# Mutating a nanobody against a carboxymuconolactone decarboxylase family protein

The target is a bacterial protein of the carboxymuconolactone decarboxylase family.

Target sequence: MVSSAQTNSGAITNPLSSKQQSIVTIAAFTANGDLTKLDHAIREGLNAGLTISEVKEVIVQMYAYAGFPRSLNALHTLMDVLKERKSKGINDRLAKQKASAQQRFCEKFSALNQK

Starting nanobody, numbered sequentially along the chain: QVQLQESGGGLVQAGGSLRLSCAASGGISSLAGMAWFRQAPGKAREFAAGITLIIGYTDYEDSVKGRFTISRDNAKNTMYLQMNSLKPEDTAVYYCAATDDNFFLFFSDLSSYDYWGKGTQVTVSS

Here is the predicted structure of the unmutated complex.
């Protein structure tokens, strides 16, 4: 979920994560129809760990604000990016699995121990 | 409700051409995408070519790219597959498929499609 509070007009005192930054740029370039910049933003988001479903959800939500053609053009840009990445051996995750409570604990525990 | 009818299959010599047609009828105003799949005897049904209906975005399986062209005539609610430079390996039953999900992502995923034709046989002799 991306809100206008994450893009304050003043100084950023609590920087967005790479995933959050990508969500913002994907939404913005979907809305303004800049498919070249959208292509780049999608690739950065996937590299930062966004799932295919998360990127698609941002694009779908922009239908309400940008209209059908811009949302569909953005979806087709996502399709192109995914096809190219797969041809290069990159297998992006479709969706986050519904993790058991134990799996979520292990993921959080591993992240803490990596420091 | 949505009904799909393929035509244009037949027997052709290698190197020849065929044009398949898929006529759509019924509640077709909500259709978002259409595709051709093919199934050789004893093999899985596989994607050949697809098209989105509002924007006209197209995609092709690598083995047919450059030889097959998908298109649509909106006035006739008919999708076409022009197949040139045919090879014996193209021998299969060809199926028309359609979806009304404007936000489907994967042409090659059979589960993307809710509506299927009965198929038309294409046989390419050497």

All structures and binding effects here are computed, and only experiments could confirm them.

## 1. F106→P

The starting nanobody serves as the reference. Its F106, in CDR3, rests against target residues I52, L82 and L94. With proline here, computed binding goes down sharply, and no reliable pose emerges. Proline probably cannot cover this hydrophobic patch, and it also restricts the loop's backbone.

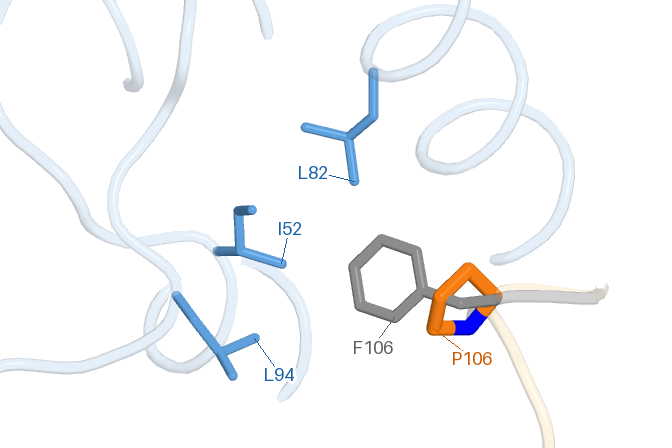
F106→P overlaid on the reference pose near I52, L82 and L94, with the old side chain gray, the new one orange and target residues blue. In every panel, a dashed line is a polar contact in that particular model; some don't hold up in repeat predictions, and the text doesn't count them.

## 2. F106→M

Methionine replaces the same ring beside the target's I52, L82 and L94. The design ranks far lower, and its placement is uncertain. Hydrophobicity alone seems insufficient, perhaps because a flexible chain lacks the broad, rigid face of phenylalanine.

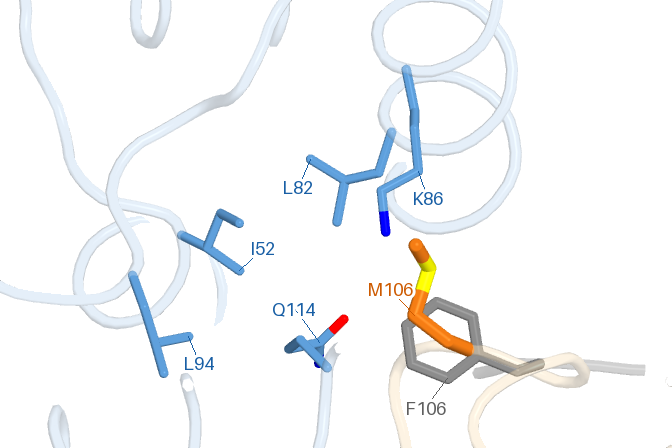
F106→M with target residues I52, L82, K86, L94 and Q114.

## 3. F104→Y

F104 in CDR3 only grazes the target's L75 and M79. The tyrosine variant is predicted to bind much worse and has no dependable pose. Such light contacts do not explain why an added hydroxyl costs so much.

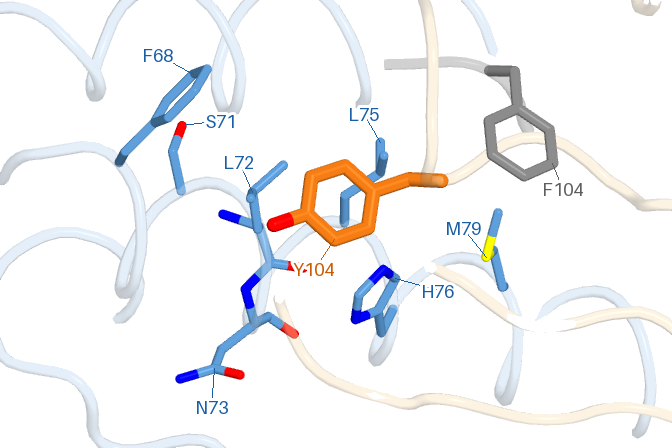
F104→Y overlaid on the reference pose, with target residues including L72, L75, H76 and M79.

## 4. L105→R

The binder's L105, also in CDR3, lies against target K56, L75 and L78. Predicted binding is far weaker with arginine, and the complex cannot be modelled with confidence. A positive charge is probably unwelcome between leucines and next to a lysine.

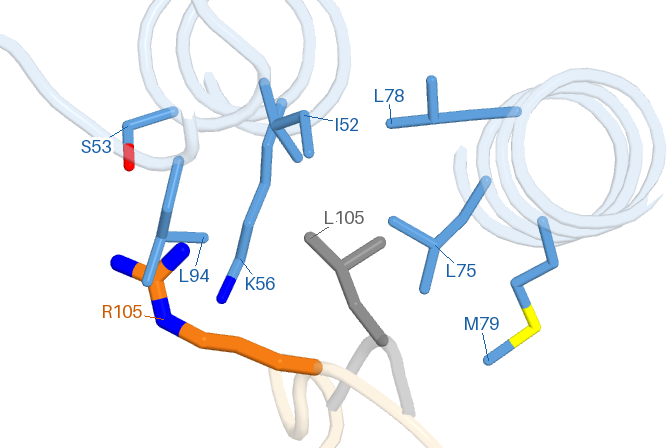
L105→R overlaid on the reference pose, with target residues including K56, L75 and L78.

## 5. F104→R

Arginine takes the place of the binder ring that brushes target L75 and M79. This mutation is expected to reduce affinity greatly, and it leaves no convincing pose. Charge may suit these nonpolar neighbors poorly, but neutral tyrosine also ranks far lower, so charge is unlikely to be the whole story.

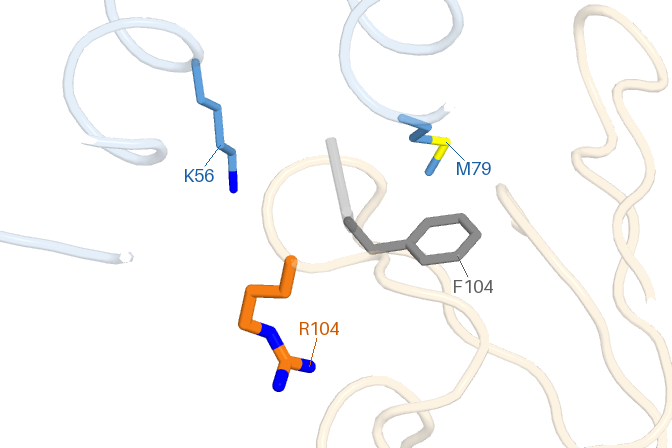
F104→R overlaid on the reference pose near target K56 and M79.

## 6. F104→V

Valine offers a small, nonpolar substitute for F104 at its glancing contact with target L75 and M79. Computed binding goes down steeply, again without a trustworthy pose. Since tyrosine, arginine and valine all fare badly, phenylalanine may help to shape CDR3 in a way its target contacts do not reveal.

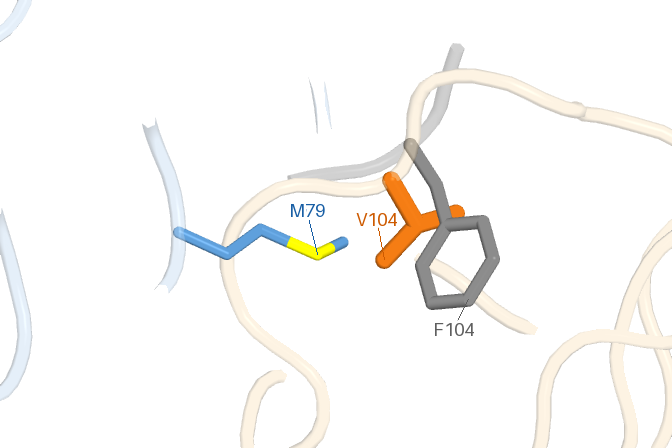
F104→V overlaid on the reference pose near target M79.

## 7. L105→I

The binder leucine that meets target K56, L75 and L78 becomes its isomer. The design ranks lower. I105 still touches K56 and L75, but trades L78 for M79. Branching closer to the backbone probably redirects the side chain, suggesting that shape matters here as well as hydrophobicity.

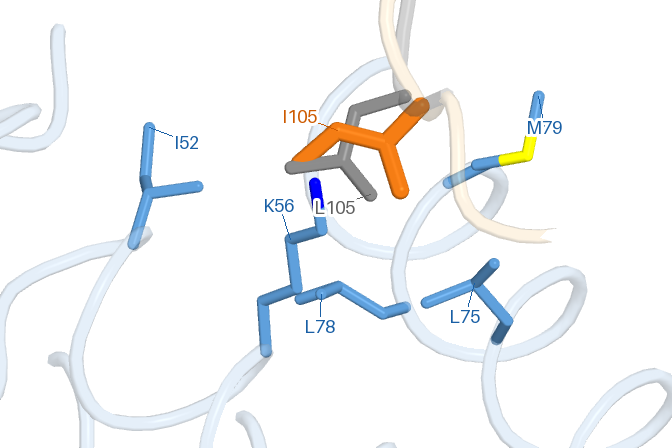
L105→I with target residues I52, K56, L75, L78 and M79.

## 8. N102→P

N102 in CDR3 leans on the target's F68. Predicted binding is essentially unchanged with proline, so the starting nanobody remains the reference. P102 also contacts F68, which suggests that this contact does not need the asparagine amide.

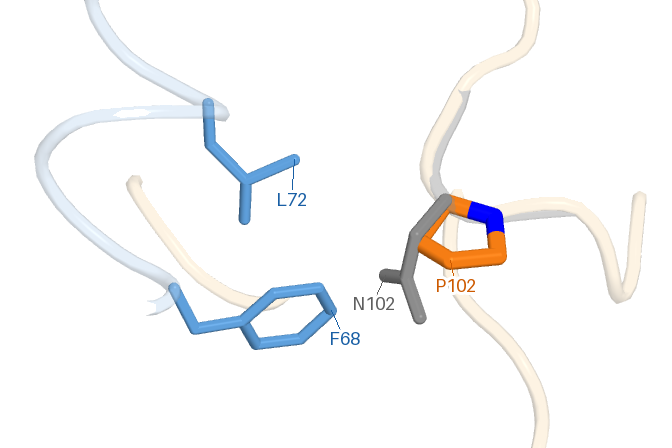
N102→P with target residues F68 and L72.

## 9. F103→P

F103 in CDR3 nestles among target V60, F68, L72 and L75, while its backbone forms a hydrogen bond with K56. The proline design is predicted to bind far worse, with no well-defined pose. Losing the ring probably empties a hydrophobic pocket, and proline may also distort the backbone that meets K56.

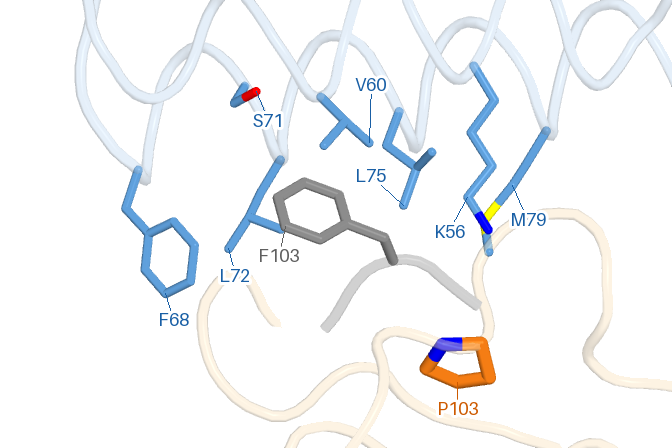
F103→P overlaid on the reference pose, with target residues including K56, V60, F68, L72 and L75.

## 10. Y57→T

In CDR2, Y57 lies along target H76, M79 and D80 and hydrogen-bonds to D80. Threonine is expected to reduce affinity severely, and the binder's position becomes uncertain. Although threonine has a hydroxyl, it is probably too short to reach D80 or replace the ring's packing.

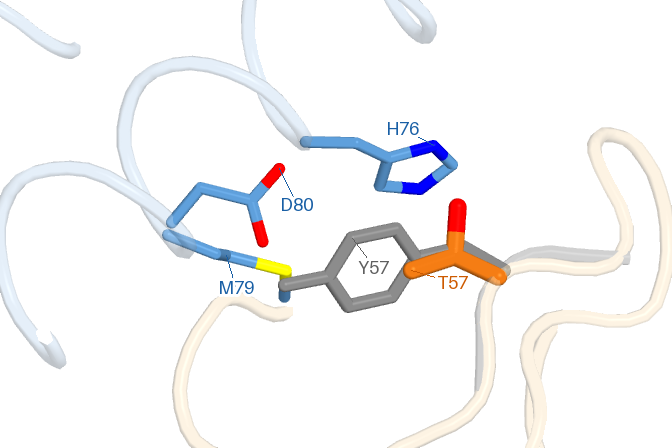
Y57→T overlaid on the reference pose near target H76, M79 and D80.

## 11. F103→Y

A hydroxyl is added to the binder ring that sits among target V60, F68, L72 and L75. Computed binding goes up, and this design becomes the reference. Y103 keeps those contacts and the backbone hydrogen bond to K56, and it now touches and hydrogen-bonds to target S71. The gain probably comes from pairing the hydroxyl with a polar partner while preserving the ring's fit.

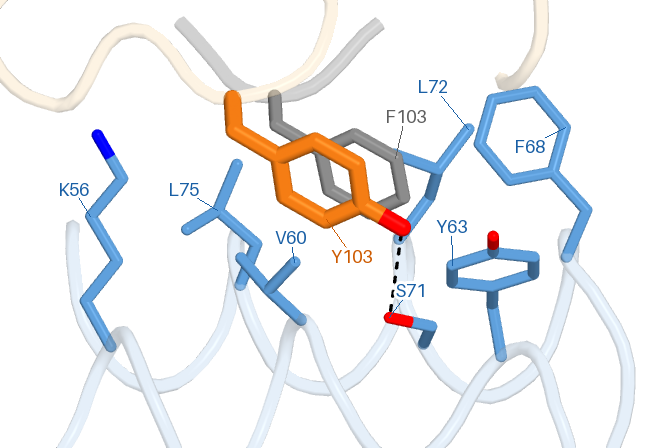
F103→Y with target residues including K56, V60, F68, S71, L72 and L75.

## 12. F106→L

In the new reference, the binder's F106 rests on target L82. Predicted binding is much weaker with leucine. L106 scarcely reaches L82 and the pose shifts: binder L105 loses target L75, while Y103 gains packing against K56. Together with proline and methionine, this suggests that position 106 needs a large, flat side chain to hold the loop in place.

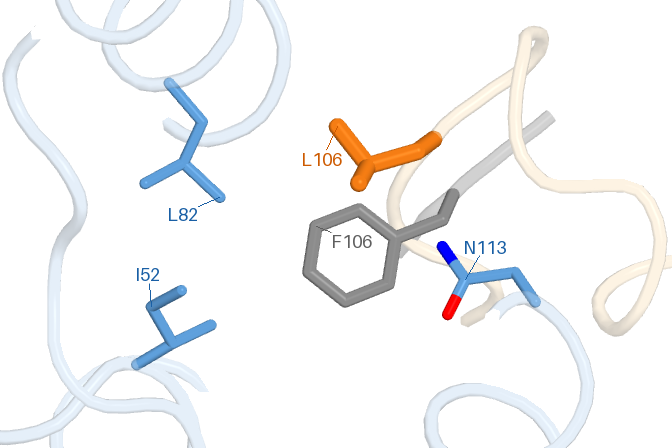
F106→L with target residues I52, L82 and N113.

## 13. Y103→H

The binder's Y103 contacts target V60, F68, S71, L72 and L75, with hydrogen bonds to S71 and, through its backbone, K56. The histidine design ranks far lower. H103 keeps the backbone bond and lies against K56, V60 and L75, but loses F68, L72 and all contact with S71. Its smaller, more polar ring apparently cannot span the pocket.

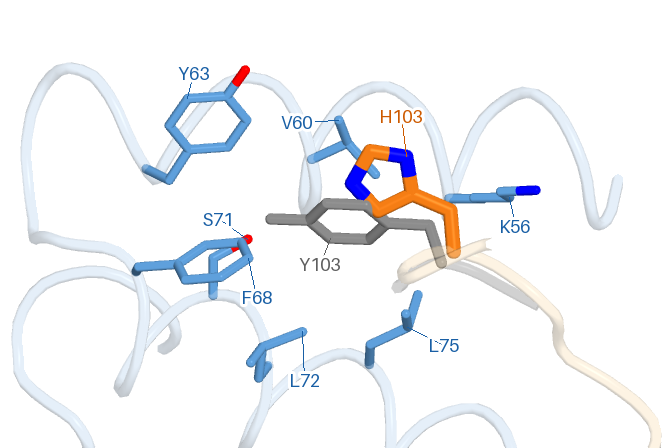
Y103→H with target residues including K56, V60, F68, S71, L72 and L75.

## 14. F107→W

F107 in CDR3 lies against the target's M79. Tryptophan is expected to enhance affinity, and the mutation joins Y103 in the reference. W107 still contacts M79, while binder I55 in CDR2 picks up target P69. The larger ring may cover the methionine better or subtly adjust the loops, though the contacts do not settle the cause.

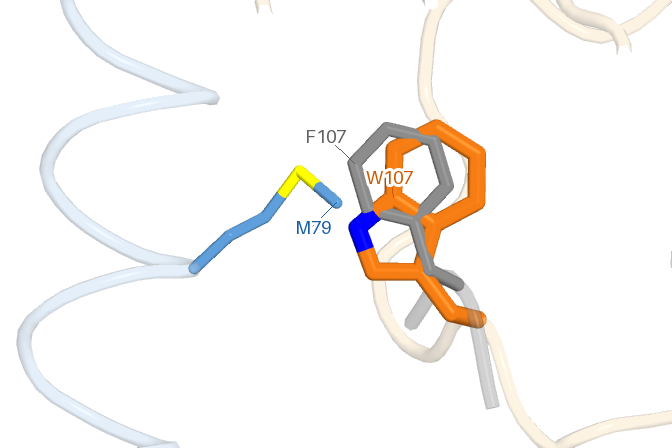
F107→W with target residue M79.

## 15. D101→G

D101 in CDR3 has no lasting contact with the target. With glycine, the design is predicted to bind much worse and yields no credible pose. Target contacts cannot account for this. The aspartate may support the loop's conformation, which flexible glycine could loosen.

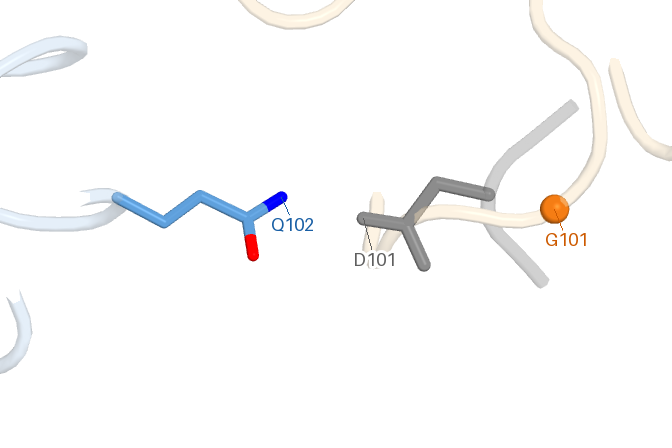
D101→G overlaid on the reference pose, with target residue Q102.

## 16. Y57→W

Tryptophan replaces the CDR2 tyrosine that covers target H76, M79 and D80 and hydrogen-bonds to D80. Computed binding goes down heavily, and no pose is secure. The bulkier ring lacks a hydroxyl and may crowd the helix. With threonine also ranking far lower, the site seems to need tyrosine's combination of ring and well-placed hydroxyl.

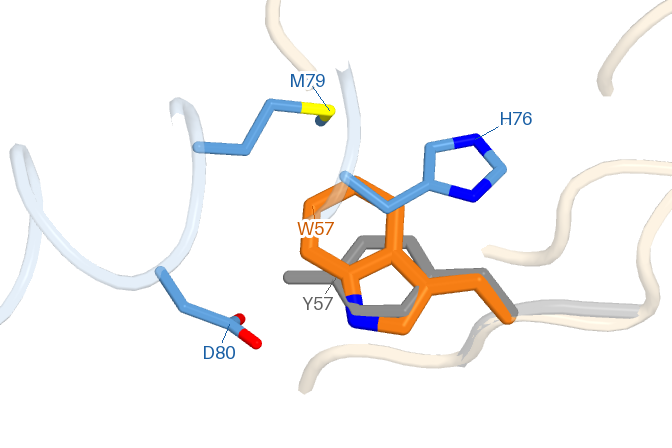
Y57→W overlaid on the reference pose near target H76, M79 and D80.

## The resulting nanobody

The best design is design 14, carrying F103→Y + F107→W. It ranks far higher than the starting nanobody, and its interface is predicted with confidence.

Final sequence: QVQLQESGGGLVQAGGSLRLSCAASGGISSLAGMAWFRQAPGKAREFAAGITLIIGYTDYEDSVKGRFTISRDNAKNTMYLQMNSLKPEDTAVYYCAATDDNYFLFWSDLSSYDYWGKGTQVTVSS

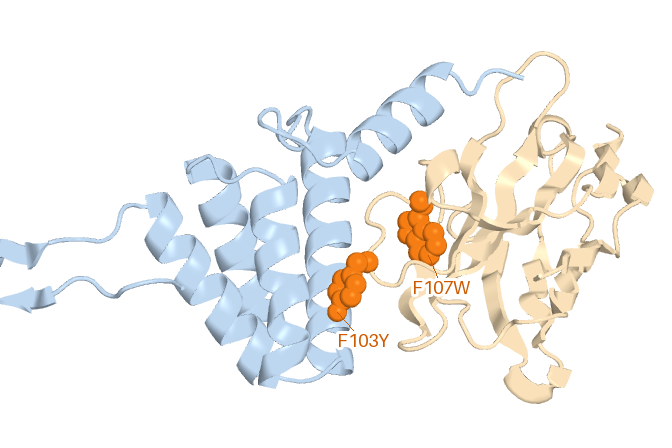
The final complex, with the target pale blue, the binder pale orange and the side chains that differ from the start as orange spheres.

## What this target wants from a binder

The predictions favor a binder that covers the target's largely hydrophobic helical surface with closely fitted CDR3 side chains. Tyrosine is preferred at binder position 103, filling the pocket of V60, F68, L72 and L75 while hydrogen-bonding to S71. Leucine suits position 105, against K56, L75 and L78, and phenylalanine suits 106, against I52 and L82. Beside target M79, the favored residues are phenylalanine at 104 and tryptophan at 107.

In CDR2, the predictions favor tyrosine at 57, lying over H76 and M79 and bonding to D80. Binder T52, I54 and I55 add packing across target F68, P69, L72 and H76, while binder D59 forms a salt bridge and framework Y60 a backbone hydrogen bond with target K83. None of these supporting positions is varied, so their preferences remain open.

The changes to avoid, by these predictions, are smaller side chains at 57, 103 or 106, tryptophan at 57, and arginine or isoleucine at 105. Position 102 tolerates proline, but sparse contact is no guarantee of freedom: every replacement tried for D101 or F104 is predicted to weaken binding greatly.